# Interface substitutions in an antibody Fv designed against a methionine–tRNA ligase domain

The target was the tRNA-binding domain of methionine–tRNA ligase from *Burkholderia orbicola*: DFAKIDLRIAKIVACQAVEGSDKLLQLTLDVGEEKTRNVFSGIKSAYQPEQLVGKLTVMVANLAPRKMKFGLSEGMVLAASATDEKAEPGLYILEPHSGAKPGMRVK

The starting antibody Fv had the sequence: VH: EVQLVQSGAEVKKPGASVKVSCKASGYLSAYYDIHWVRQAPGQGLEWIGYINPEMDDDTYRRKFQGRVTMTADTSTSTVYMELSSLRSEDTAVYYCARTHVLFAEFNYWGQGTLVTVSS VL: DVQVTQSPSSLSASVGDRVTITCRSSQSVNPNLPGNDLSWYLHKPGKAPQLLIYEISNRKSGVPDRFSGSGSGTDFTLTISSLQPEDFATYYCQQTDGGTWTFGQGTKVEIK

Predicted complex (target, then binder):
């Protein structure tokens, strides 16, 4: 059920590469809560950290925290990719139109 | 339709290692964890761990820490589980299974791989 | 480590009987949290395990309505309202918190 998934607008307030991983970026996300969240995302092949800091994106806010070897990941950033095996590979995070704010729920 | 196809049966001696493969019919993606579950003769199902290669995430039940390694070849959509320092009690059918990271159930299972450890 | 205990470990019943299997988890289950779940599986020799019930009470598509799940907190039940010959199998409950997955020890259901 879509209603059970808590999708939120989040602001990427910090972003850095993960030592020991060629796949992960470490994101510090403002989701409208008192504390920011630490989230690992497998988008390094598509993005450099400086491209992302300050941008808004969409994340799953009610995912069980994952205790990864790199630390605790407190959400998941949504990314689009091709559904057709023959399509060119690409990985794209989502950005809202202007006016959206951290913490807004996607319905 | 998702299919998980595993490698064939193995016979090994104590102290050896075994590497079982599990090929997914689609791309491996950050949204899916591939788990390994085994059943020894006369025993119940036992969860071993999971891998999500797109998230650089592999997690093992404590009992198997240090003896199990999970790896992947994303170009072939194949996940591997290697269990080392085999003992007779590691004789079991080994299954791979898939979950979506947002949900917890094992909807899709491989056909199982019998690993026999005997002298 | 989370402990998951099923009862009984085995039972014999006739076709048409109502069968009840219980499952107790040492860790509370809240299915409203993603990744937090209590599920039931059917396992027959030579076959892969088969999901029956997820999120405590939701029947997987294609599972007959004679199977139902219930419970909350740490105590859960699988019920087979009218046992059929094809229901001979071992049944497992499984708990997860999103980080580890724990199966009960199984309940073997034998048809008299």
């Amino acid at each position: 059920d879509f209603a059970k998934i808590d999708l939120r607008i989040a602001k990427i307030v910090a972003c850095q590469a993960v030592e020991g991983s060629d796949k992960l970026l470490q994101l510090t996300l403002d989701v409208g809560e008192e504390k920011t969240r630490n989230v690992f995302s497998g988008i390094k092949s598509a993005y450099q950290p400086e491209q992302l800091v300050g941008k808004l994106t969409v994340m799953v806010a009610n995912l069980a925290p994952r205790k990864m070897k790199f630390g605790l990941s407190e959400g998941m950033v949504l990314a689009a990719s091709a559904t057709d095996e023959k399509a060119e590979p690409g990985l794209y995070i989502l950005e809202p139109h202007s006016g959206a704010k951290p913490g807004m729920r996607v319905k | 339709e998702v299919q998980l196809v595993q490698s064939g049966a193995e016979v090994k001696k104590p102290g050896a290692s075994v590497k079982v493969s599990c090929k997914a019919s689609g791309y491996l993606s950050a949204y899916y964890d591939i788990h390994w579950v085994r059943q020894a003769p006369g025993q119940g199902l036992e969860w071993i761990g999971y891998i999500n290669p797109e998230m650089d995430d592999d997690t093992y039940r404590r009992k198997f820490q240090g003896r199990v390694t999970m790896t992947a070849d994303t170009s072939t959509s194949t996940v591997y589980m290697e269990l080392s320092s085999l003992r007779s009690e590691d004789t079991a059918v080994y299954y791979c299974a898939r979950t979506h990271v947002l949900f917890a159930e094992f909807n899709y299972w491989g056909q199982g791989t019998l690993v026999t450890v005997s002298s | 480590d989370v402990q998951v205990t099923q009862s009984p470990s085995s039972l014999s019943a006739s076709v048409g009987d109502r069968v009840t299997i219980t499952c107790r988890s040492s860790q509370s289950v809240n299915p409203n949290l993603p990744g937090n779940d209590l599920s039931w599986y059917l396992h027959k020799p030579g076959k892969a395990p088969q999901l029956l019930i997820y999120e405590i009470s939701n029947r997987k598509s294609g599972v007959p309505d004679r199977f139902s799940g219930s419970g909350s907190g740490t105590d859960f039940t699988l019920t087979i309202s009218s046992l059929q010959p094809e229901d001979f199998a071992t049944y497992y409950c499984q708990q997860t918190d999103g980080g580890t997955w724990t199966f009960g020890q199984g309940t073997k259901v034998e048809i008299k």

Binder residues are marked HC (heavy chain) or LC (light chain) and numbered sequentially along each chain; unmarked residues belong to the target. The site consisted mostly of loops. Its basic side, including Lys23, Arg66 and Lys69, faced an acidic CDR-H2. A nonpolar patch formed by Ile5, Leu63, Met76 and Leu78 met CDR-H1 and CDR-H3, while CDR-L1 lay beside Asn62 and Leu63.

All structures and binding changes were computed, and none was measured experimentally. Each variant was built on and compared with the best design so far, termed the template.

## The heavy-chain loops and their surroundings

The first variant combined HC Pro53 to Glu, HC Asp56 to Tyr and HC Leu102 to Met. The proline's backbone had hydrogen-bonded to Lys23, the aspartate had bonded to Ser21 and touched Leu24 and Phe70, and the leucine had rested against Ile5 and Leu63. In this variant, the predicted interaction was greatly weakened. HC Glu53 formed a salt bridge with Lys23, HC Tyr56 hydrogen-bonded to Asp22, and HC Met102 additionally reached Val60 and Met76, but HC Tyr50 lost Arg66. The new contacts evidently did not compensate, though no single substitution could be blamed.

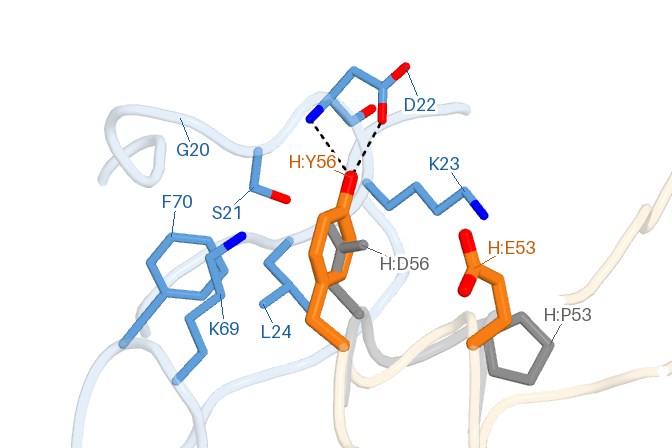
HC Asp56 to Tyr and HC Pro53 to Glu near Ser21, Asp22, Lys23 and Phe70, with old side chains gray, new ones orange and target residues blue. Each close-up shows one of several predicted models, with close polar atoms joined by dashes; some don't hold up in repeat predictions, and the text doesn't count them.

HC Val101, which lay against Met76, was changed to Asp. According to the structural model, this decreased binding. The aspartate still touched Met76, so the likely cost was that of placing a charge against a nonpolar side chain.

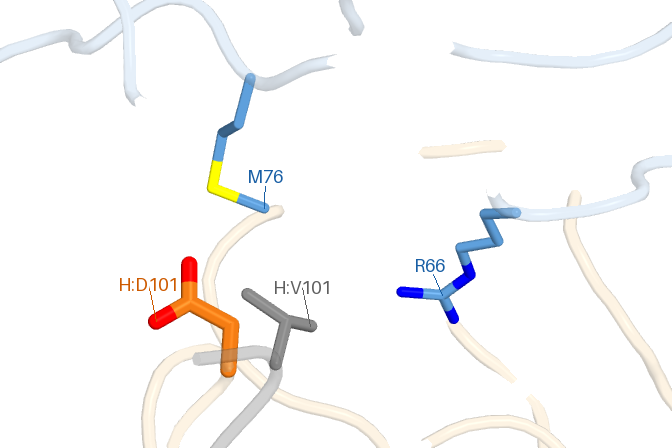
HC Val101 to Asp, with Arg66 and Met76.

HC Tyr50 to Glu, HC Asp56 to Ala and LC Pro34 to Phe were introduced together. The tyrosine had hydrogen-bonded to Arg66, the aspartate to Ser21, and the proline had touched Asn62 and Leu63. With these substitutions, binding was predicted to be poorer. HC Glu50 scarcely reached Arg66, and HC Ala56 lost the Ser21 bond, contacting Lys23 and Lys69 instead. LC Phe34 added packing against Lys4 and Ile5 and backbone hydrogen bonds to Asn62 and Ala64. The heavy-chain losses may have outweighed any light-chain benefit.

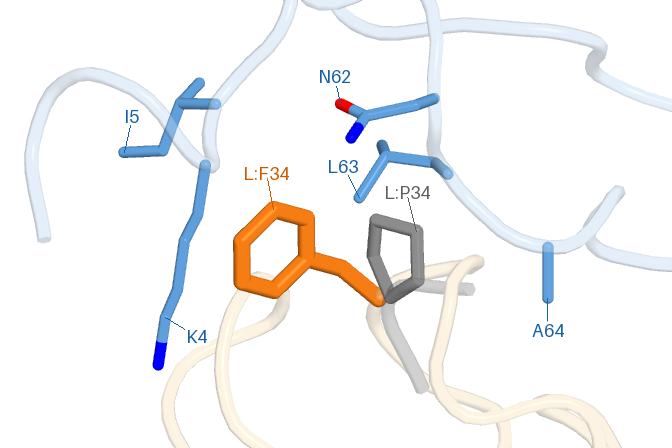
LC Pro34 to Phe, with Lys4, Ile5, Asn62, Leu63 and Ala64.

HC Asp56 to Gln altered only the residue touching Ser21, Leu24 and Phe70. The variant's predicted affinity sank below the template's. Glutamine hydrogen-bonded to Ser21 and Asp22 but left Leu24 and Phe70. Bonding to Ser21 therefore seemed insufficient, and the aspartate's charge, near Lys23 and Lys69, or its compact fit probably mattered too.

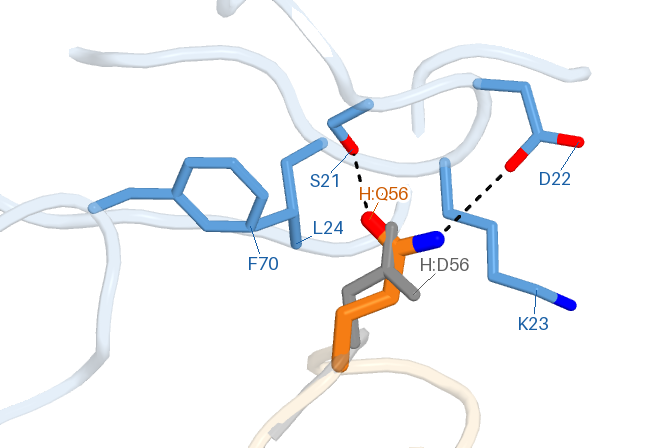
HC Asp56 to Gln, with Ser21, Asp22, Lys23, Leu24 and Phe70.

HC Asp56 to Phe placed an aromatic ring at the same position beside Ser21. In this variant, the modelled interaction was severely weakened. The binder could not be placed reliably, so its contacts offered no explanation, although loss of the carboxylate was again a plausible contributor.

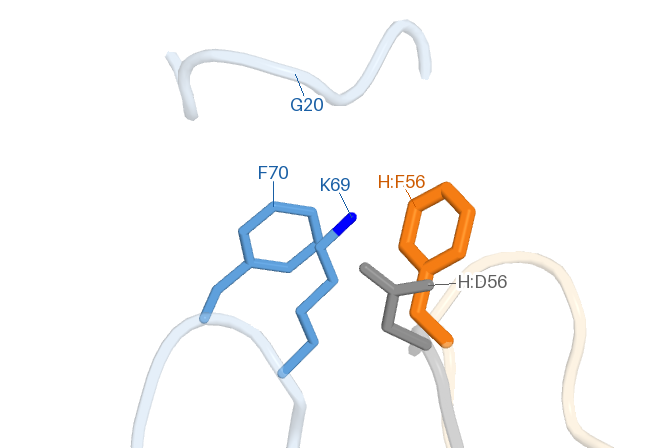
HC Asp56 to Phe near Gly20, Lys69 and Phe70, with the old binder superposed on the new pose.

## CDR-L1 and the rim of the interface

LC Pro34, in contact with Asn62 and Leu63, was changed to Ile. According to the model, this increased binding, and the variant became the template. Isoleucine kept those contacts, reached Ile5 and formed backbone hydrogen bonds with Asn62 and Ala64, while LC Leu33 settled against Ala64. Proline lacks an amide hydrogen and restricts the backbone, so its replacement probably let the loop pair with the target's main chain. Phenylalanine had made the same bonds, but its effect had been confounded by heavy-chain substitutions.

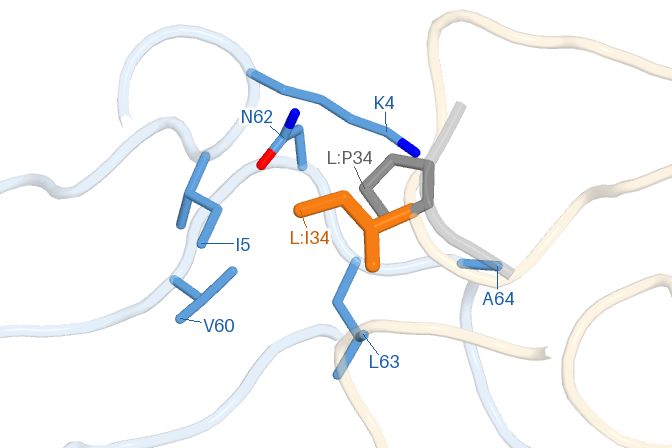
LC Pro34 to Ile, with Ile5, Asn62, Leu63 and Ala64.

The next variant carried LC Leu33 to Ile, LC Leu38 to Ile and LC Lys60 to Ala. Of these residues, only LC Leu33 had consistently touched the target, at Ala64. Binding was expected to be comparable, and the template was retained. LC Ile33 still met Ala64 and the other positions stayed out of contact, consistent with a largely unchanged interface.

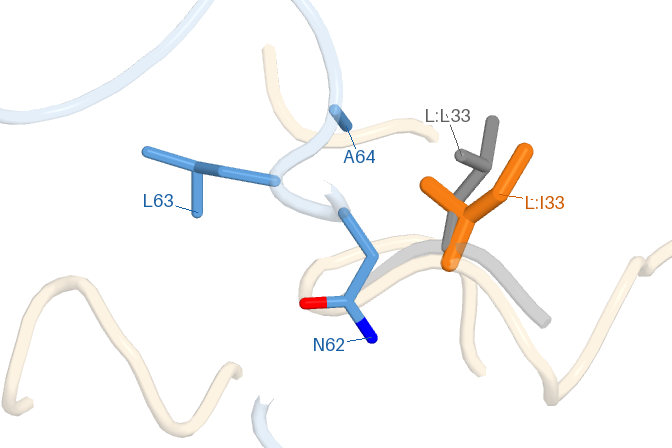
LC Leu33 to Ile, with Asn62, Leu63 and Ala64.

HC Glu54 to Gly was combined with LC Asn32 to Lys and LC Thr100 to Leu. The glutamate had formed a salt bridge with Lys23, the asparagine had grazed Asn62, and the threonine had no lasting contact. Predicted affinity rose slightly above the template's, and all three substitutions were carried forward. HC Gly54 gave up the salt bridge, LC Lys32 bonded through its backbone to Asn62, and LC Leu100 remained away from the target. The added CDR-L1 bond may have helped, but its contribution was not isolated.

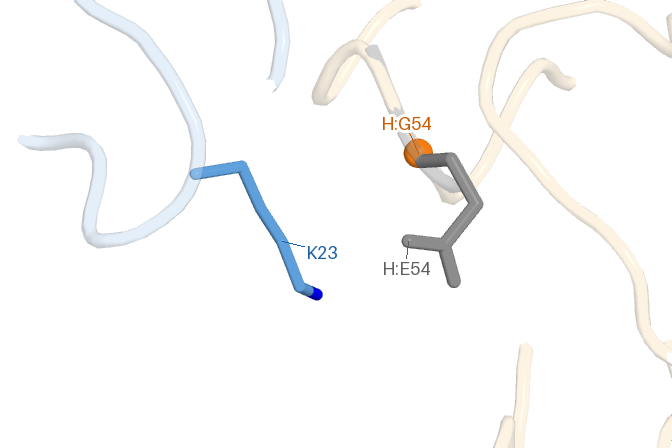
HC Glu54 to Gly, with Lys23.

LC Lys60, which made no persistent target contact, was then changed to Ala alone. In this variant, the predicted interaction was preserved, and the template stood. Alanine was likewise out of contact, suggesting that this CDR-L2 position contributed little.

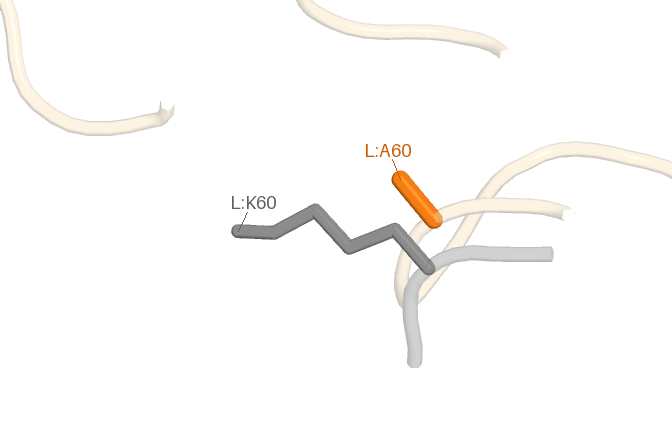
LC Lys60 to Ala, with no target residue near enough to draw.

LC Leu33, resting on Ala64, was changed to Asn. According to the model, this left binding essentially unaffected, and it was not adopted. Asparagine also lay against Ala64, as isoleucine had, so this contact apparently did not require a hydrophobic side chain.

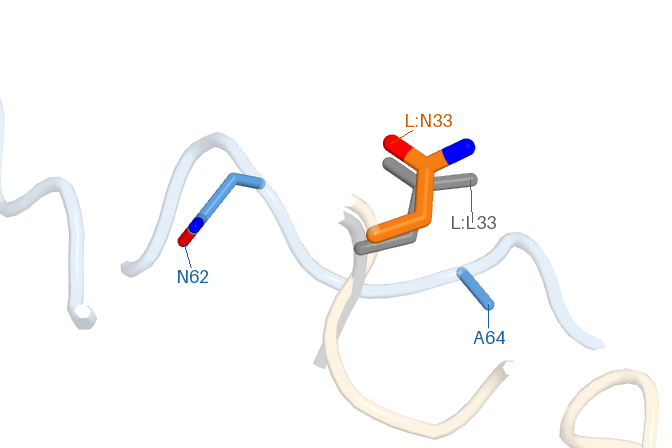
LC Leu33 to Asn, with Asn62 and Ala64.

## The target's basic loops and the neighboring CDRs

HC Gly54 to Glu restored the starting residue where glycine only brushed Lys23 and Gly42. With this reversal, predicted binding was comparable, and the template kept glycine. The Lys23 salt bridge returned but seemed to offer little net benefit, as is common for ion pairs exposed to water. The earlier slight gain thus more plausibly came from one or both light-chain substitutions.

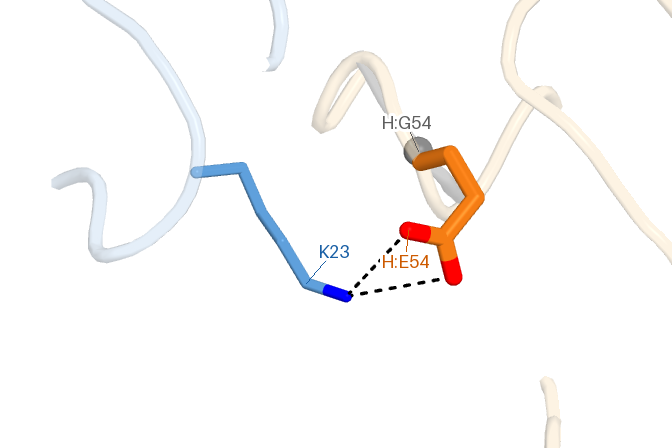
HC Gly54 to Glu, with Lys23.

Another variant joined HC Tyr31 to Leu, HC Asn52 to Glu and HC Asp56 to Leu. The tyrosine had touched Met76 and bonded to the Ala79 backbone, the asparagine had grazed Arg66, and the aspartate had engaged Ser21 and Lys23. Computed affinity fell far below the template's. The binder shifted, HC Leu31 lost steady contact, HC Glu52 still hardly reached Arg66, and HC Leu56 lay against Leu24 and Gly42. The salt bridge from HC Asp33 to Arg66 also disappeared. Removing several polar anchors together probably unsettled the pose.

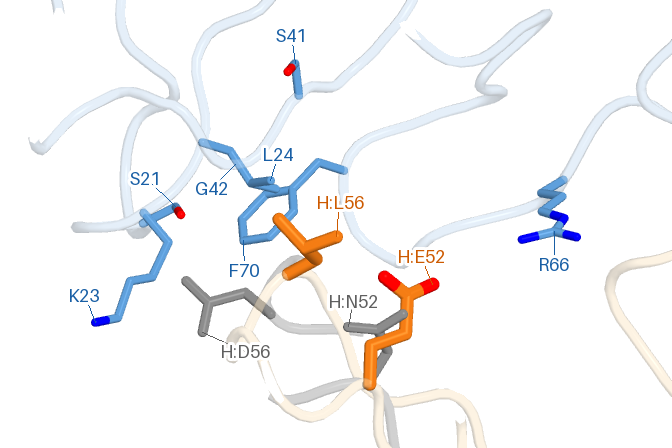
HC Asp56 to Leu and HC Asn52 to Glu, with Ser21, Lys23, Leu24, Gly42 and Arg66.

LC Gly98, whose backbone hydrogen-bonded to Arg66, was changed to Asp. In this variant, the modelled interaction was maintained, and the template was unchanged. The aspartate formed a salt bridge with Lys67 in place of the Arg66 bond, while HC Asp58 lost its bridge to Lys69. The gains and losses may have cancelled.

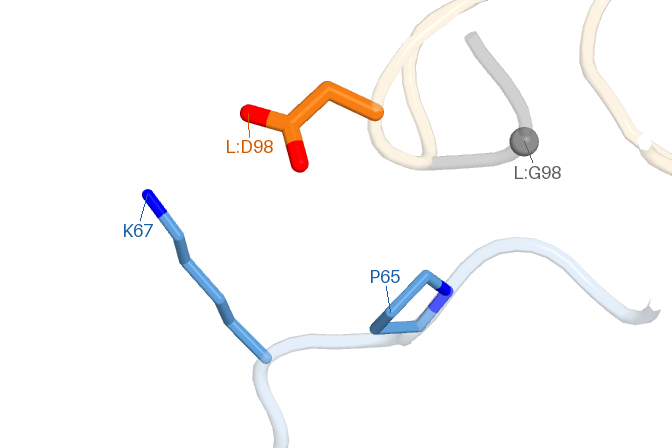
LC Gly98 to Asp near Pro65 and Lys67, with the old binder superposed on the new pose.

HC Tyr27 to Val, HC Met55 to Trp and HC Asp56 to Ser were made together. The tyrosine had touched Glu88 and Pro89, the methionine had sat among Leu24, Phe40, Ser41 and Met68, and the aspartate had bonded to Ser21. According to the model, the combination sharply decreased binding. HC Val27 made no stable contact, HC Trp55 exchanged Phe40 and Ser41 for Arg66, and HC Ser56 bonded to Lys23 and Lys69 instead of Ser21. Lost packing and lost charge could both have contributed.

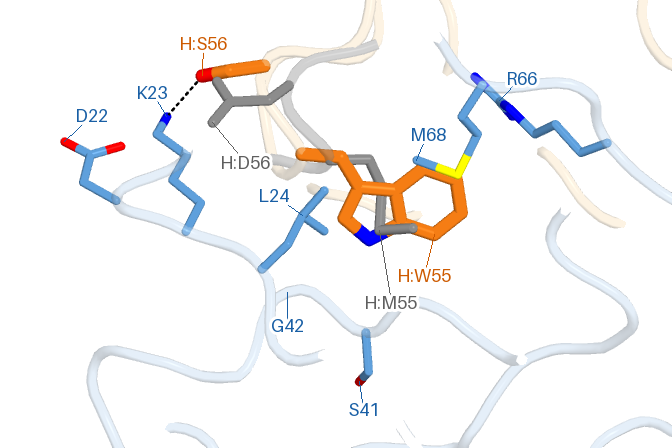
HC Met55 to Trp and HC Asp56 to Ser, with Lys23, Leu24, Ser41, Arg66 and Met68.

In CDR-H3, HC Phe106, which had no lasting target contact, was changed to Arg. With this substitution, binding was predicted to be better, and the variant became the template. Arginine made no steady contact either. Elsewhere, HC Asp56 gained Leu24 and HC Val101 gained Leu63, while HC Tyr50, HC Asp57 and LC Gly98 lost interactions with Arg66. These contacts did not clearly explain the result, though an indirect effect on loop conformation was possible.

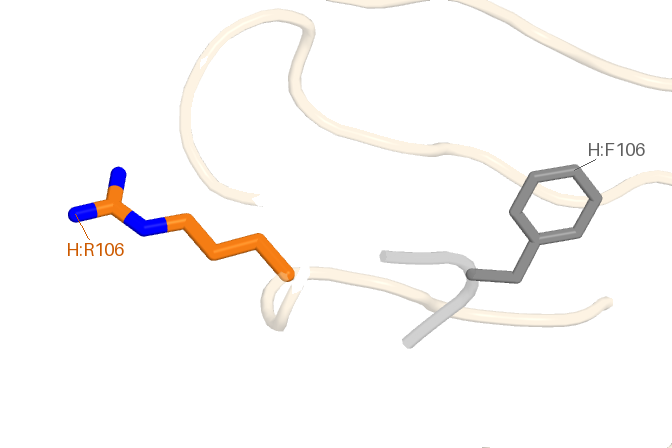
HC Phe106 to Arg, with the old binder superposed on the new pose and no target residue near enough to draw.

## The interface as a whole

The best design carried HC Glu54 to Gly, HC Phe106 to Arg, LC Asn32 to Lys, LC Pro34 to Ile and LC Thr100 to Leu. Its interface was confidently modelled, and its predicted binding was far better than that of the starting Fv.

Its sequence was: VH: EVQLVQSGAEVKKPGASVKVSCKASGYLSAYYDIHWVRQAPGQGLEWIGYINPGMDDDTYRRKFQGRVTMTADTSTSTVYMELSSLRSEDTAVYYCARTHVLFAERNYWGQGTLVTVSS VL: DVQVTQSPSSLSASVGDRVTITCRSSQSVNPKLIGNDLSWYLHKPGKAPQLLIYEISNRKSGVPDRFSGSGSGTDFTLTISSLQPEDFATYYCQQTDGGLWTFGQGTKVEIK

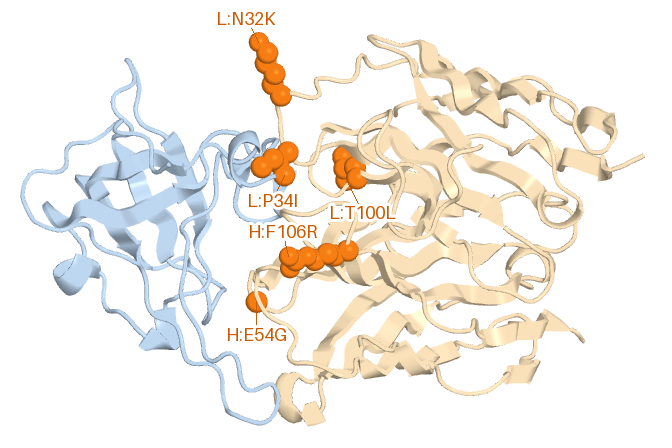
The final complex, with the target pale blue, the binder pale orange and side chains differing from the start as orange spheres.

Against the nonpolar patch, the predictions favored hydrophobic side chains. HC Val101 and HC Leu102 together covered Ile5, Val60, Leu63 and Met76, while HC Tyr31 combined packing with a hydrogen bond to Ala79. Alongside them, LC Ile34 supplied both a nonpolar side chain and a backbone able to pair with Asn62 and Ala64. Arginine was preferred to phenylalanine at HC position 106, for reasons that remained unclear.

Against the basic loops, the favored design kept HC Asp33 at Arg66, HC Asp58 at Lys69 and HC Asp56 at Ser21 and Lys69, with the flexible HC Met55 among Leu24, Phe40 and Met68. Every variant lacking HC Asp56 fared worse, although only glutamine and phenylalanine were tested alone. HC position 54 and LC positions 33, 60 and 98 tolerated the alternatives tried, and new salt bridges to Lys23 or Lys67 brought no clear gain. The predictions thus argued against replacing HC Asp56, placing a carboxylate against Met76 at HC position 101, or retaining proline at LC position 34.